The target is a KTSC domain-containing protein from Enterobacterales.

Target sequence: MERRLGRKGGVVDSVDSDGLTRYDLVRRDDGVVVLTFDMPARCKALLYKQGDKYSFRPMLPEEIVGTPHLFAQMLERAGYRVSPVSDILS

Starting minibinder sequence: QFFFPFRFDLNSDQSYEGQLDGKRKVTIELRPFEKDGRRRILLTITYTDNGRTTTTQQLFVEEEAQ

Co-folded model of the target and the binder:
Amino acid sequence: MERRLGRKGGVVDSVDSDGLTRYDLVRRDDGVVVLTFDMPARCKALLYKQGDKYSFRPMLPEEIVGTPHLFAQMLERAGYRVSPVSDILS
Amino acid sequence: QFFFPFRFDLNSDQSYEGQLDGKRKVTIELRPFEKDGRRRILLTITYTDNGRTTTTQQLFVEEEAQ
């Protein structure tokens, strides 16, 4: 079951029927809709294009967008240390 | 620079791929595992440039609580 409490209650304060707006991603050269997606008023999302393939997804709350350097810094602050890769070998 | 979405839960394999431009691709893999009673994370970065691939690895080992 999804989040039915807010929707089952119907109109809470009449400002958010479902909070989502539908969008088309249109290729301007020929007018083709290459992707259709829904977005709430506030969200972070990822749009991927690889050739003619398009995908869209909302970011999970726990996701961070960063570089490999940021990831390494976060690990070191979490109590990890860099070690020789040879230590993987049995 | 390559930006990727990652989760800081450190318990599952993660793999991300991106294009730096029309000729270059990067793949980032995070592989958590345990060895000798300590948690480890292997970070693997693979760059592909016009079909030439270069791989770099960094190993992170959880420090002992002492």
């Amino acid at each position: 079951m999804e989040r039915r409490l807010g929707r089952k209650g119907g109109v809470v304060d009449s400002v958010d029927s479902d909070g989502l707006t539908r969008y088309d991603l249109v290729r301007r050269d020929d007018g083709v809709v290459v992707l259709t997606f829904d977005m709430p008023a506030r969200c972070k999302a990822l749009l991927y294009k690889q050739g003619d393939k398009y995908s869209f997804r909302p970011m999970l709350p726990e996701e961070i967008v960063g570089t490999p350097h940021l990831f390494a810094q976060m690990l070191e602050r979490a109590g990890y240390r860099v070690s020789p890769v040879s230590d993987i070998l049995s | 620079q390559f930006f990727f979405p990652f989760r800081f839960d450190l318990n599952s394999d993660q793999s991300y791929e991106g294009q730096l431009d029309g000729k270059r691709k990067v793949t980032i893999e995070l592989r958590p595992f345990e060895k000798d009673g300590r948690r480890r994370i292997l970070l693997t970065i693979t760059y592909t440039d016009n079909g030439r691939t270069t791989t770099t690895q960094q190993l992170f080992v959880e420090e002992e609580a002492q």

Nothing here is measured: every structure and every outcome is a prediction.

## Variant 1: F8L, L43R

We begin with F8L and L43R, which together are predicted to improve binding. In a binder loop, Leu8 keeps the phenylalanine's contacts with the target's Phe71, Met74 and Leu75, giving up Ala78. On binder strand 4, Leu43 makes no lasting contact, whereas the longer arginine lies against target Phe71 and hydrogen-bonds to the backbone of Pro68. That extra reach may explain the gain, though we cannot separate the replacements. Both go into the working design.

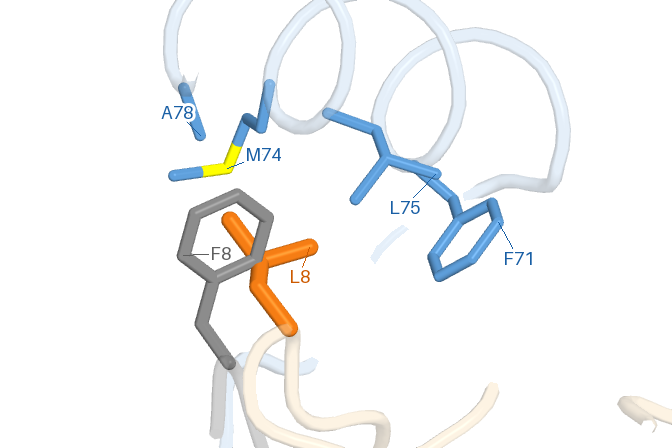
F8L beside target Phe71, Met74, Leu75 and Ala78, with the old side chain gray, the new one orange and target residues blue. The close-ups each come from a single predicted structure, whose polar contacts are dashed; the text counts only contacts that most of the models share.

## Variant 2: D9Y, K35L, R43Y, E62W

With D9Y, K35L, R43Y and E62W, the binder badly underperforms the working design in silico, and no reliable pose emerges. So look at what is removed. Binder Lys35 and Arg43 both donate hydrogen bonds to the target backbone, and Glu62 rests on target Tyr80. A leucine side chain cannot donate such a bond, and the new rings may not fit, but no single cause stands out.

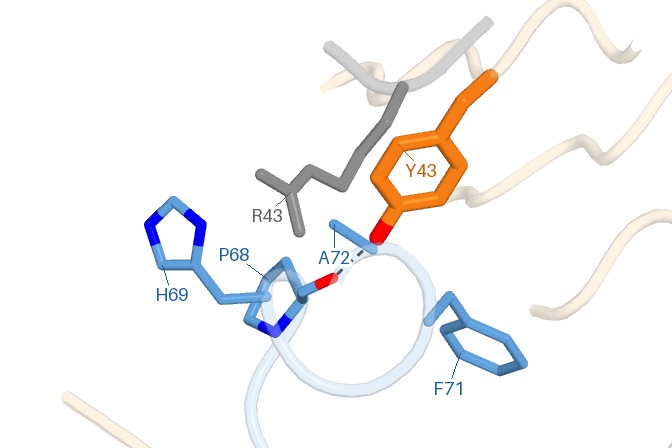
R43Y with target Pro68, His69, Phe71 and Ala72.

## Variant 3: F4M, I28Y

The pair F4M and I28Y is predicted to impair binding. On binder strand 1, Met4 preserves the backbone hydrogen bond to target Gly66. On strand 3, Tyr28 grazes target Phe71 where isoleucine grazes Pro68. Nearby, binder Phe6 loses target Gly66 and Leu70, and binder Arg7 loses its salt bridge to target Glu62. Perhaps this edge of the interface sits less snugly. Neither replacement is kept.

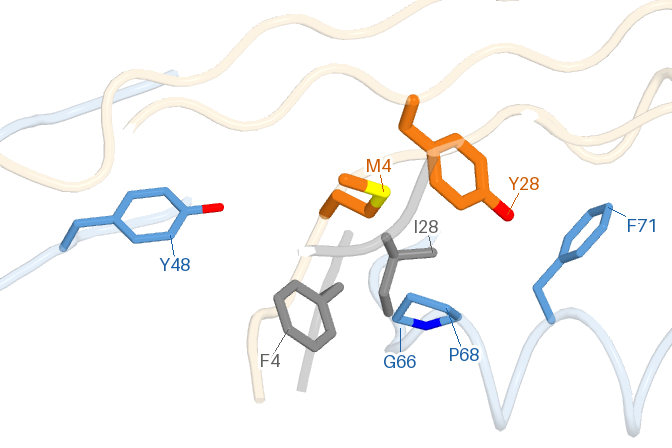
F4M and I28Y with target Tyr48, Gly66, Pro68 and Phe71.

## Variant 4: L10P, F33V

Next come L10P and F33V, which leave predicted binding about the same. Binder Pro10, in a loop, just reaches target Tyr80, while the smaller Val33 on strand 3 retains only a trace of the phenylalanine's packing on target Ile88. Small gains and losses may cancel, and the working design stays as it is.

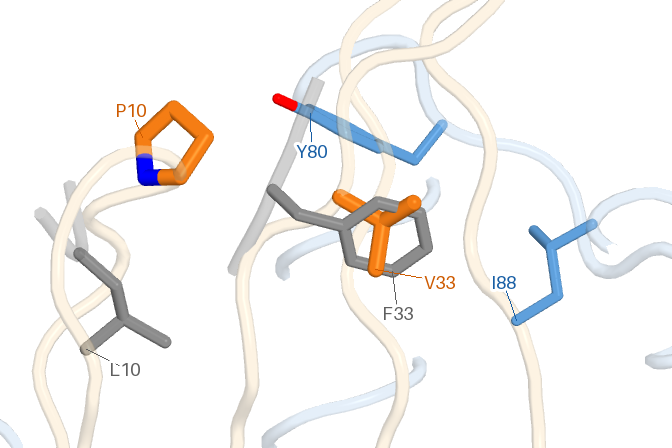
F33V and L10P with target Tyr80 and Ile88.

## Variant 5: F3S, I41A, F60L, V61T

Combining F3S, I41A, F60L and V61T is predicted to impair binding severely. The variant cannot be placed on the target with confidence. In the working design, Phe3 covers target Val65 through Thr67, Ile41 meets target Leu75 and Tyr80, and Phe60 on strand 5 nestles among target Phe71, Ala72, Leu75, Tyr80 and Val82. Each replacement is smaller or more polar, so together they probably strip away too much hydrophobic surface.

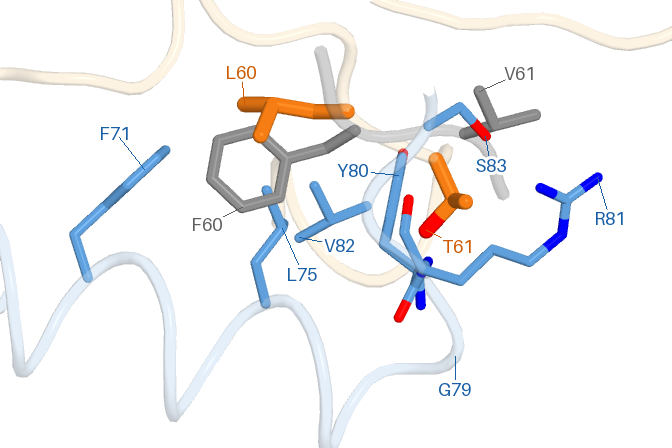
F60L and V61T laid onto the working design's pose, near target Phe71, Leu75, Tyr80, Arg81 and Val82.

## Variant 6: L10P, G18E, I28V, R40Y

A variant carrying L10P, G18E, I28V and R40Y outperforms the working design in silico. On binder strand 4, Arg40 has no stable partner, but Tyr40 settles against target Ile88, a sensible match of ring and aliphatic side chain. Binder Pro10 brushes target Tyr80, while the binder's Glu18 and Val28 make no persistent contact.

Elsewhere, binder Tyr16 picks up target Tyr48, and binder Gln19 gains a backbone hydrogen bond to target Gln50. The new tyrosine is a tempting explanation, but the credit belongs to the group, and all four are carried forward.

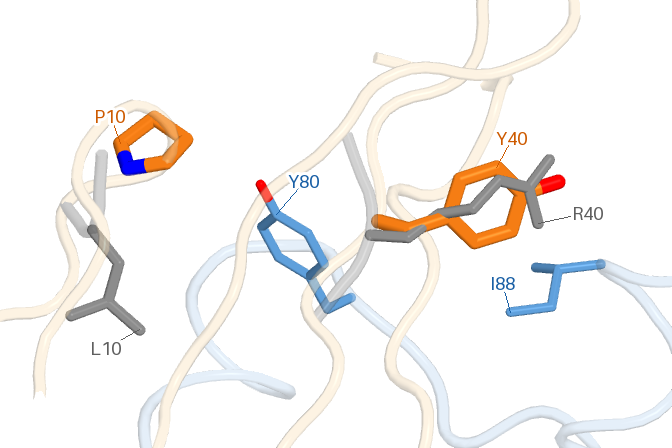
R40Y and L10P with target Tyr80 and Ile88.

## Variant 7: F2V, L30F

Now take F2V and L30F, which underperform in silico by a wide margin. Near the binder's N-terminus, Phe2 leans on target Pro68, which valine only skims. On binder strand 3, Phe30 meets target Phe71 just as leucine does, yet binder Phe6 loses target Met74. Lost cover on the proline, crowding by the added ring, or both could be responsible. We keep neither.

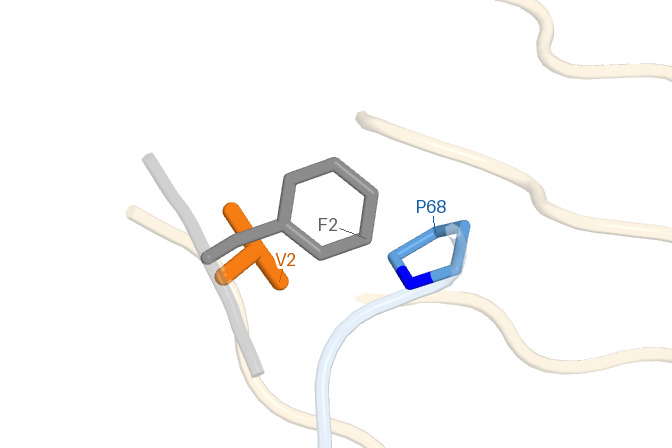
F2V beside target Pro68.

## Variant 8: F6L, L59F, E62A, E63Q

Together, F6L, L59F, E62A and E63Q are predicted to impair binding greatly. On binder strand 1, Phe6 spans target Ile64, Gly66, Phe71 and Met74; leucine keeps the backbone hydrogen bond but packs only against Phe71. On strand 5, binder Phe59 holds target Val85 but loses Ile88. Binder Ala62 still touches target Tyr80, while Gln63 drops the backbone bond to target Gly79. The interface thins along both strands, which plausibly explains the decline.

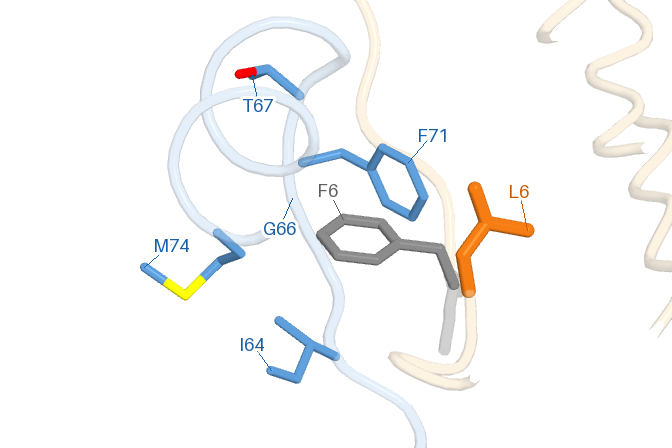
F6L among target Ile64, Gly66, Thr67, Phe71 and Met74.

## Variant 9: F6K, L59I

The variant with F6K and L59I heavily underperforms in silico, leaving no trustworthy pose. Lysine brings a charge to the hydrophobic spot that binder Phe6 fills, which is likely costly. Isoleucine, branched close to the backbone, may also fit target Val85 and Ile88 less well than binder Leu59 does. Both are set aside.

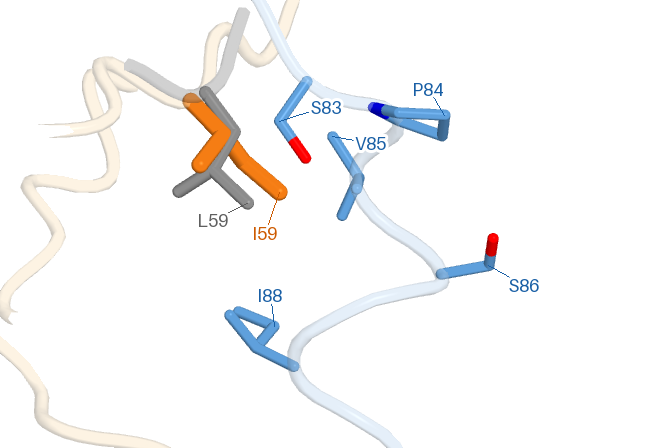
L59I overlaid on the working design's pose, with target Ser83, Pro84, Val85, Ser86 and Ile88.

## Variant 10: I45Q, F60L

What about I45Q with F60L? They are predicted to impair binding sharply, and the binder's placement becomes uncertain. On binder strand 4, Ile45 offers target Pro68 a nonpolar surface that glutamine would make polar. Leucine at binder position 60 remains hydrophobic, but may be too small to bridge target Phe71, Leu75 and Tyr80 as the ring does.

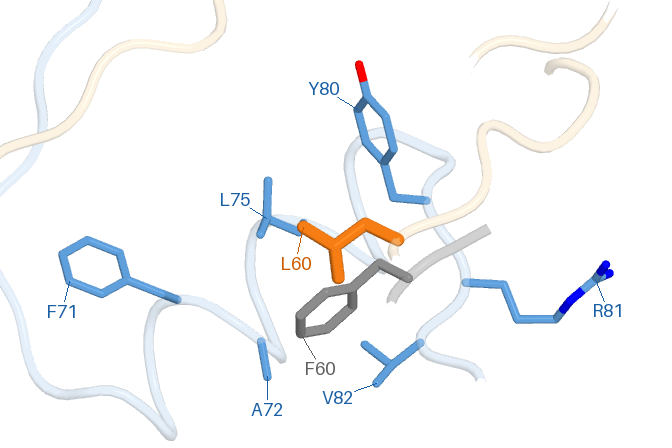
F60L among target Phe71, Ala72, Leu75, Tyr80, Arg81 and Val82.

## Variant 11: F2W, Y16M, L30E, F33I

Given F2W, Y16M, L30E and F33I, the binder strongly underperforms in silico and finds no convincing pose. The outgoing residues contact target Pro68, Tyr48, Phe71 and Ile88, respectively. Binder Glu30 is a natural suspect, since it would put a carboxylate against target Phe71, but any of the others could contribute.

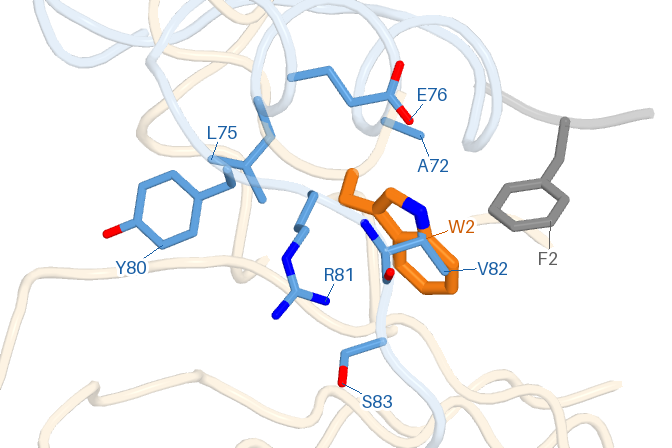
F2W laid onto the working design's pose, with target Ala72, Leu75, Glu76 and Tyr80 through Ser83.

## Variant 12: D13P, T27I, L30I, R43Q

The set D13P, T27I, L30I and R43Q roughly matches the working design in silico. Binder positions 13 and 27 have no steady contact before or after, and Ile30 preserves the packing on target Phe71. Binder Gln43 loses the arginine's hydrogen bond to target Pro68 and only grazes that helix. Either the bond is dispensable, or gains elsewhere compensate, such as a hydrogen bond from binder Tyr16 to target Tyr48. Nothing is carried forward.

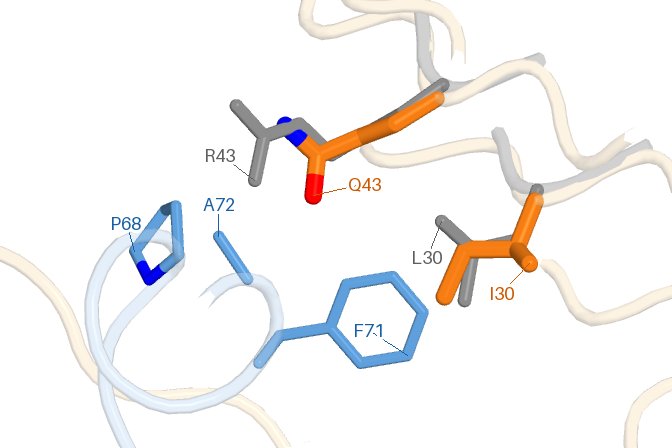
R43Q and L30I with target Pro68, Phe71 and Ala72.

## Variant 13: F6T, F33W, I45M, F60V

Here F6T, F33W, I45M and F60V are predicted to impair binding drastically. There is no dependable complex to inspect, but binder Phe6 and Phe60 both normally press on target Phe71, and short threonine and valine probably cannot fill their space. The other replacements alter side chains facing target Ile88 and Pro68, so they may share the blame.

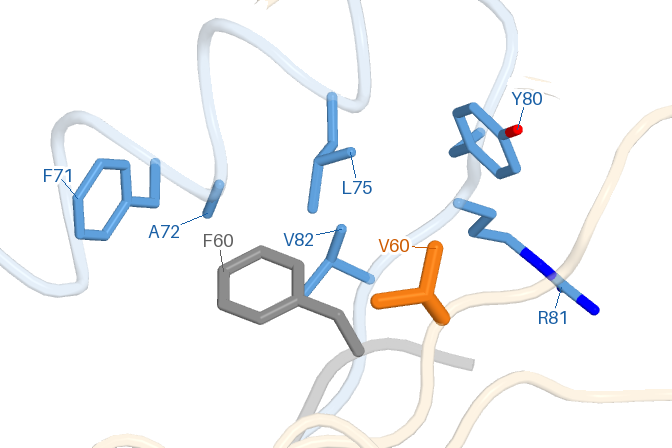
F60V among target Phe71, Ala72, Leu75, Tyr80, Arg81 and Val82.

## Variant 14: K23N, F33V, I41V, Q57E

Now K23N, F33V, I41V and Q57E arrive together, and they are predicted to improve binding. Binder Val33 still rests on target Ile88, and Val41 keeps target Leu75 while releasing Tyr80. Binder position 23 stays out of steady contact, and position 57 only brushes target Val85 either way.

Elsewhere, the binder's Pro5 and Pro10 gain packing on target Arg57 and Tyr80, and binder Tyr16 hydrogen-bonds to target Tyr48. Other contacts disappear, however, so the gain has no clear structural explanation. All four replacements join the working design.

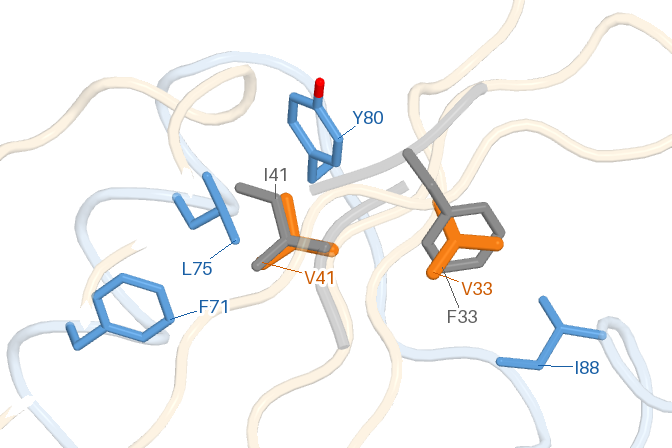
I41V and F33V with target Phe71, Leu75, Tyr80 and Ile88.

## Variant 15: F3M, E57Y, F60Y, V61I

With F3M, E57Y, F60Y and V61I, the variant far underperforms the new working design in silico, and its pose is unresolved. Tyrosine adds just a hydroxyl to binder Phe60, but that group might lack a partner among target Phe71, Leu75 and Val82. The binder also loses the Phe3 ring over target Val65 through Thr67 and gains bulk beside target Arg81, so the hydroxyl is only one candidate.

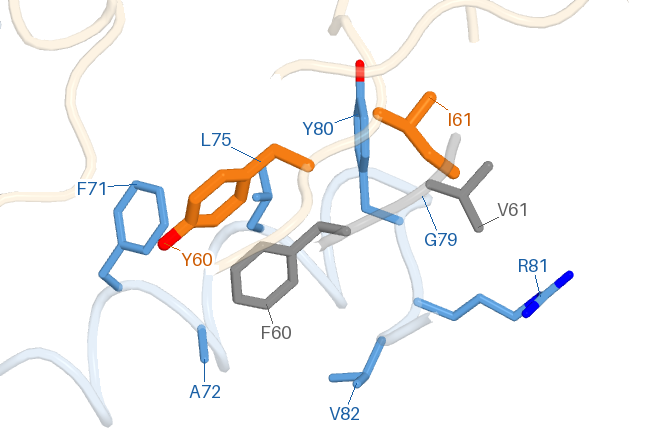
F60Y and V61I overlaid on the working design's pose, near target Phe71, Leu75, Tyr80, Arg81 and Val82.

## Variant 16: Q1G, D21S, I45S, E62V

The replacements Q1G, D21S, I45S and E62V are predicted to impair binding substantially. Binder Ser45 loses the isoleucine's hold on target Pro68, Ser21 lacks the aspartate's backbone hydrogen bond to target Gln50, and Gly1 gives up a faint touch on target Thr67. Binder Val62 still meets target Tyr80.

The pose also shifts: binder Leu59 and Val61 form new backbone bonds to target Val85 and Ser83, two residues along from their usual partners. This suggests that the strand pairing slips out of its earlier register.

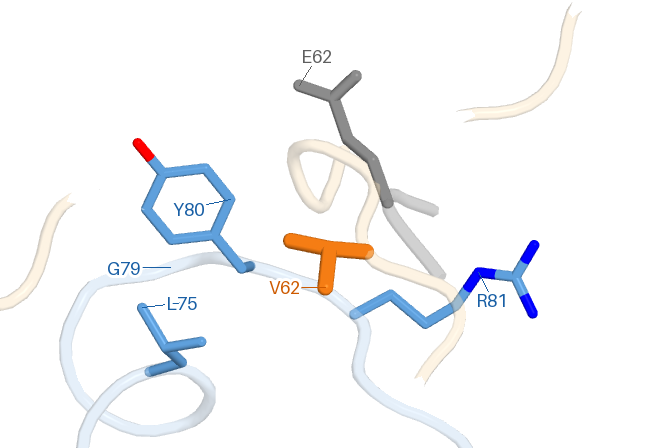
E62V with target Leu75, Gly79, Tyr80 and Arg81.

## Variant 17: N11D, D13P

Making N11D and D13P leaves predicted binding essentially unchanged. Neither binder loop position engages the target steadily, before or after, which probably explains the tolerance. Binder Pro10 gains a contact with target Leu75 without evident benefit, and the working design stands.

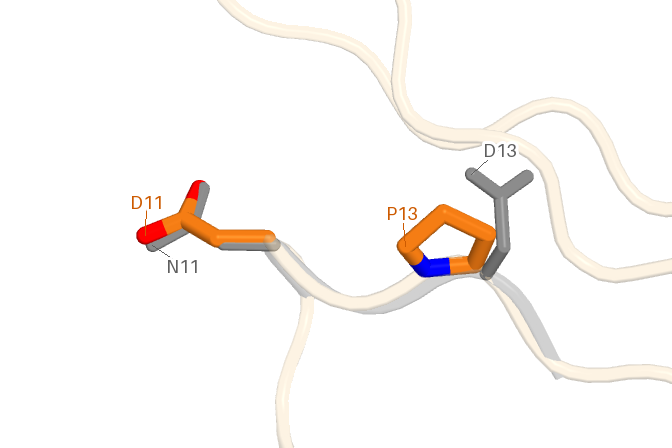
N11D and D13P, with no target residue close enough to draw.

## Variant 18: F6E, L42I, E57V, L59D

A variant with F6E, L42I, E57V and L59D severely underperforms in silico and has no credible pose. The binder's Leu42 and Glu57 make only glancing contacts to begin with. Its Phe6, though, sits against target Ile64 and Phe71, and its Leu59 against target Pro84, Val85 and Ile88. Carboxylates there would have to shed water to face nonpolar surfaces, a likely reason for the loss.

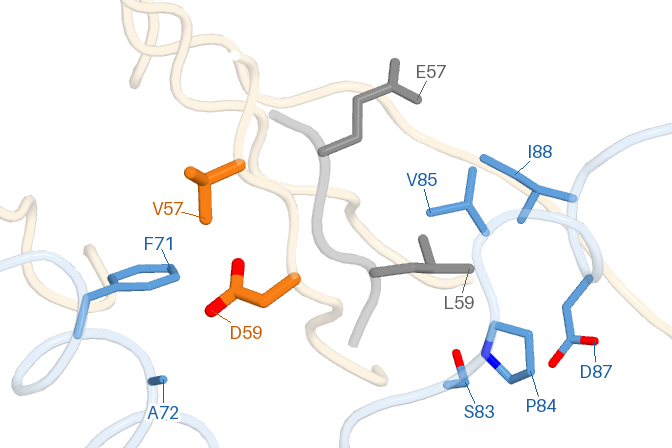
L59D and E57V laid onto the working design's pose, with target residues including Ser83, Pro84, Val85, Asp87 and Ile88.

## What this target wants

The best design overall is variant 14, which far outperforms the start in silico and has a confidently predicted interface. It carries F8L, L10P, G18E, K23N, I28V, F33V, R40Y, I41V, L43R and Q57E.

Final sequence: QFFFPFRLDPNSDQSYEEQLDGNRKVTVELRPVEKDGRRYVLRTITYTDNGRTTTTEQLFVEEEAQ

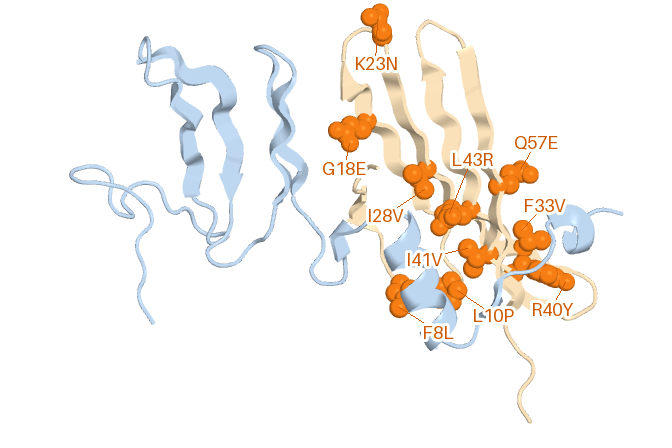
The whole final complex, with the target pale blue, the binder pale orange and side chains that differ from the start as orange spheres.

The predictions favor a binder that pairs backbones with the target along two strands and covers the helix between them with hydrophobic side chains. Binder Phe4 and Phe6 hydrogen-bond to target Gly66 and Ile64, while binder Leu59, Val61 and Glu63 pair with target Ser83, Arg81 and Gly79.

Because replacements always come in groups, preferences at single positions are inferences. The clearest is for phenylalanine at binder positions 6 and 60, around target Phe71: every variant that changes either fares far worse. The predictions also favor keeping binder Phe2 and Ile45 on target Pro68, Phe3 along target Val65 through Thr67, and Leu59 against target Val85 and Ile88.

Around that core, modest aliphatic side chains suit the binder: leucine at 8, leucine or isoleucine at 30, and valine at 33 and 41. Its Tyr40 and Arg43 add contacts in improved variants, though glutamine at 43 appears tolerated, as do changes at loop positions 11, 13 and 23.

What the predictions disfavor is shrinking the central rings, or putting charged or polar side chains at binder positions 6, 30, 45 and 59, where the target presents a largely nonpolar surface.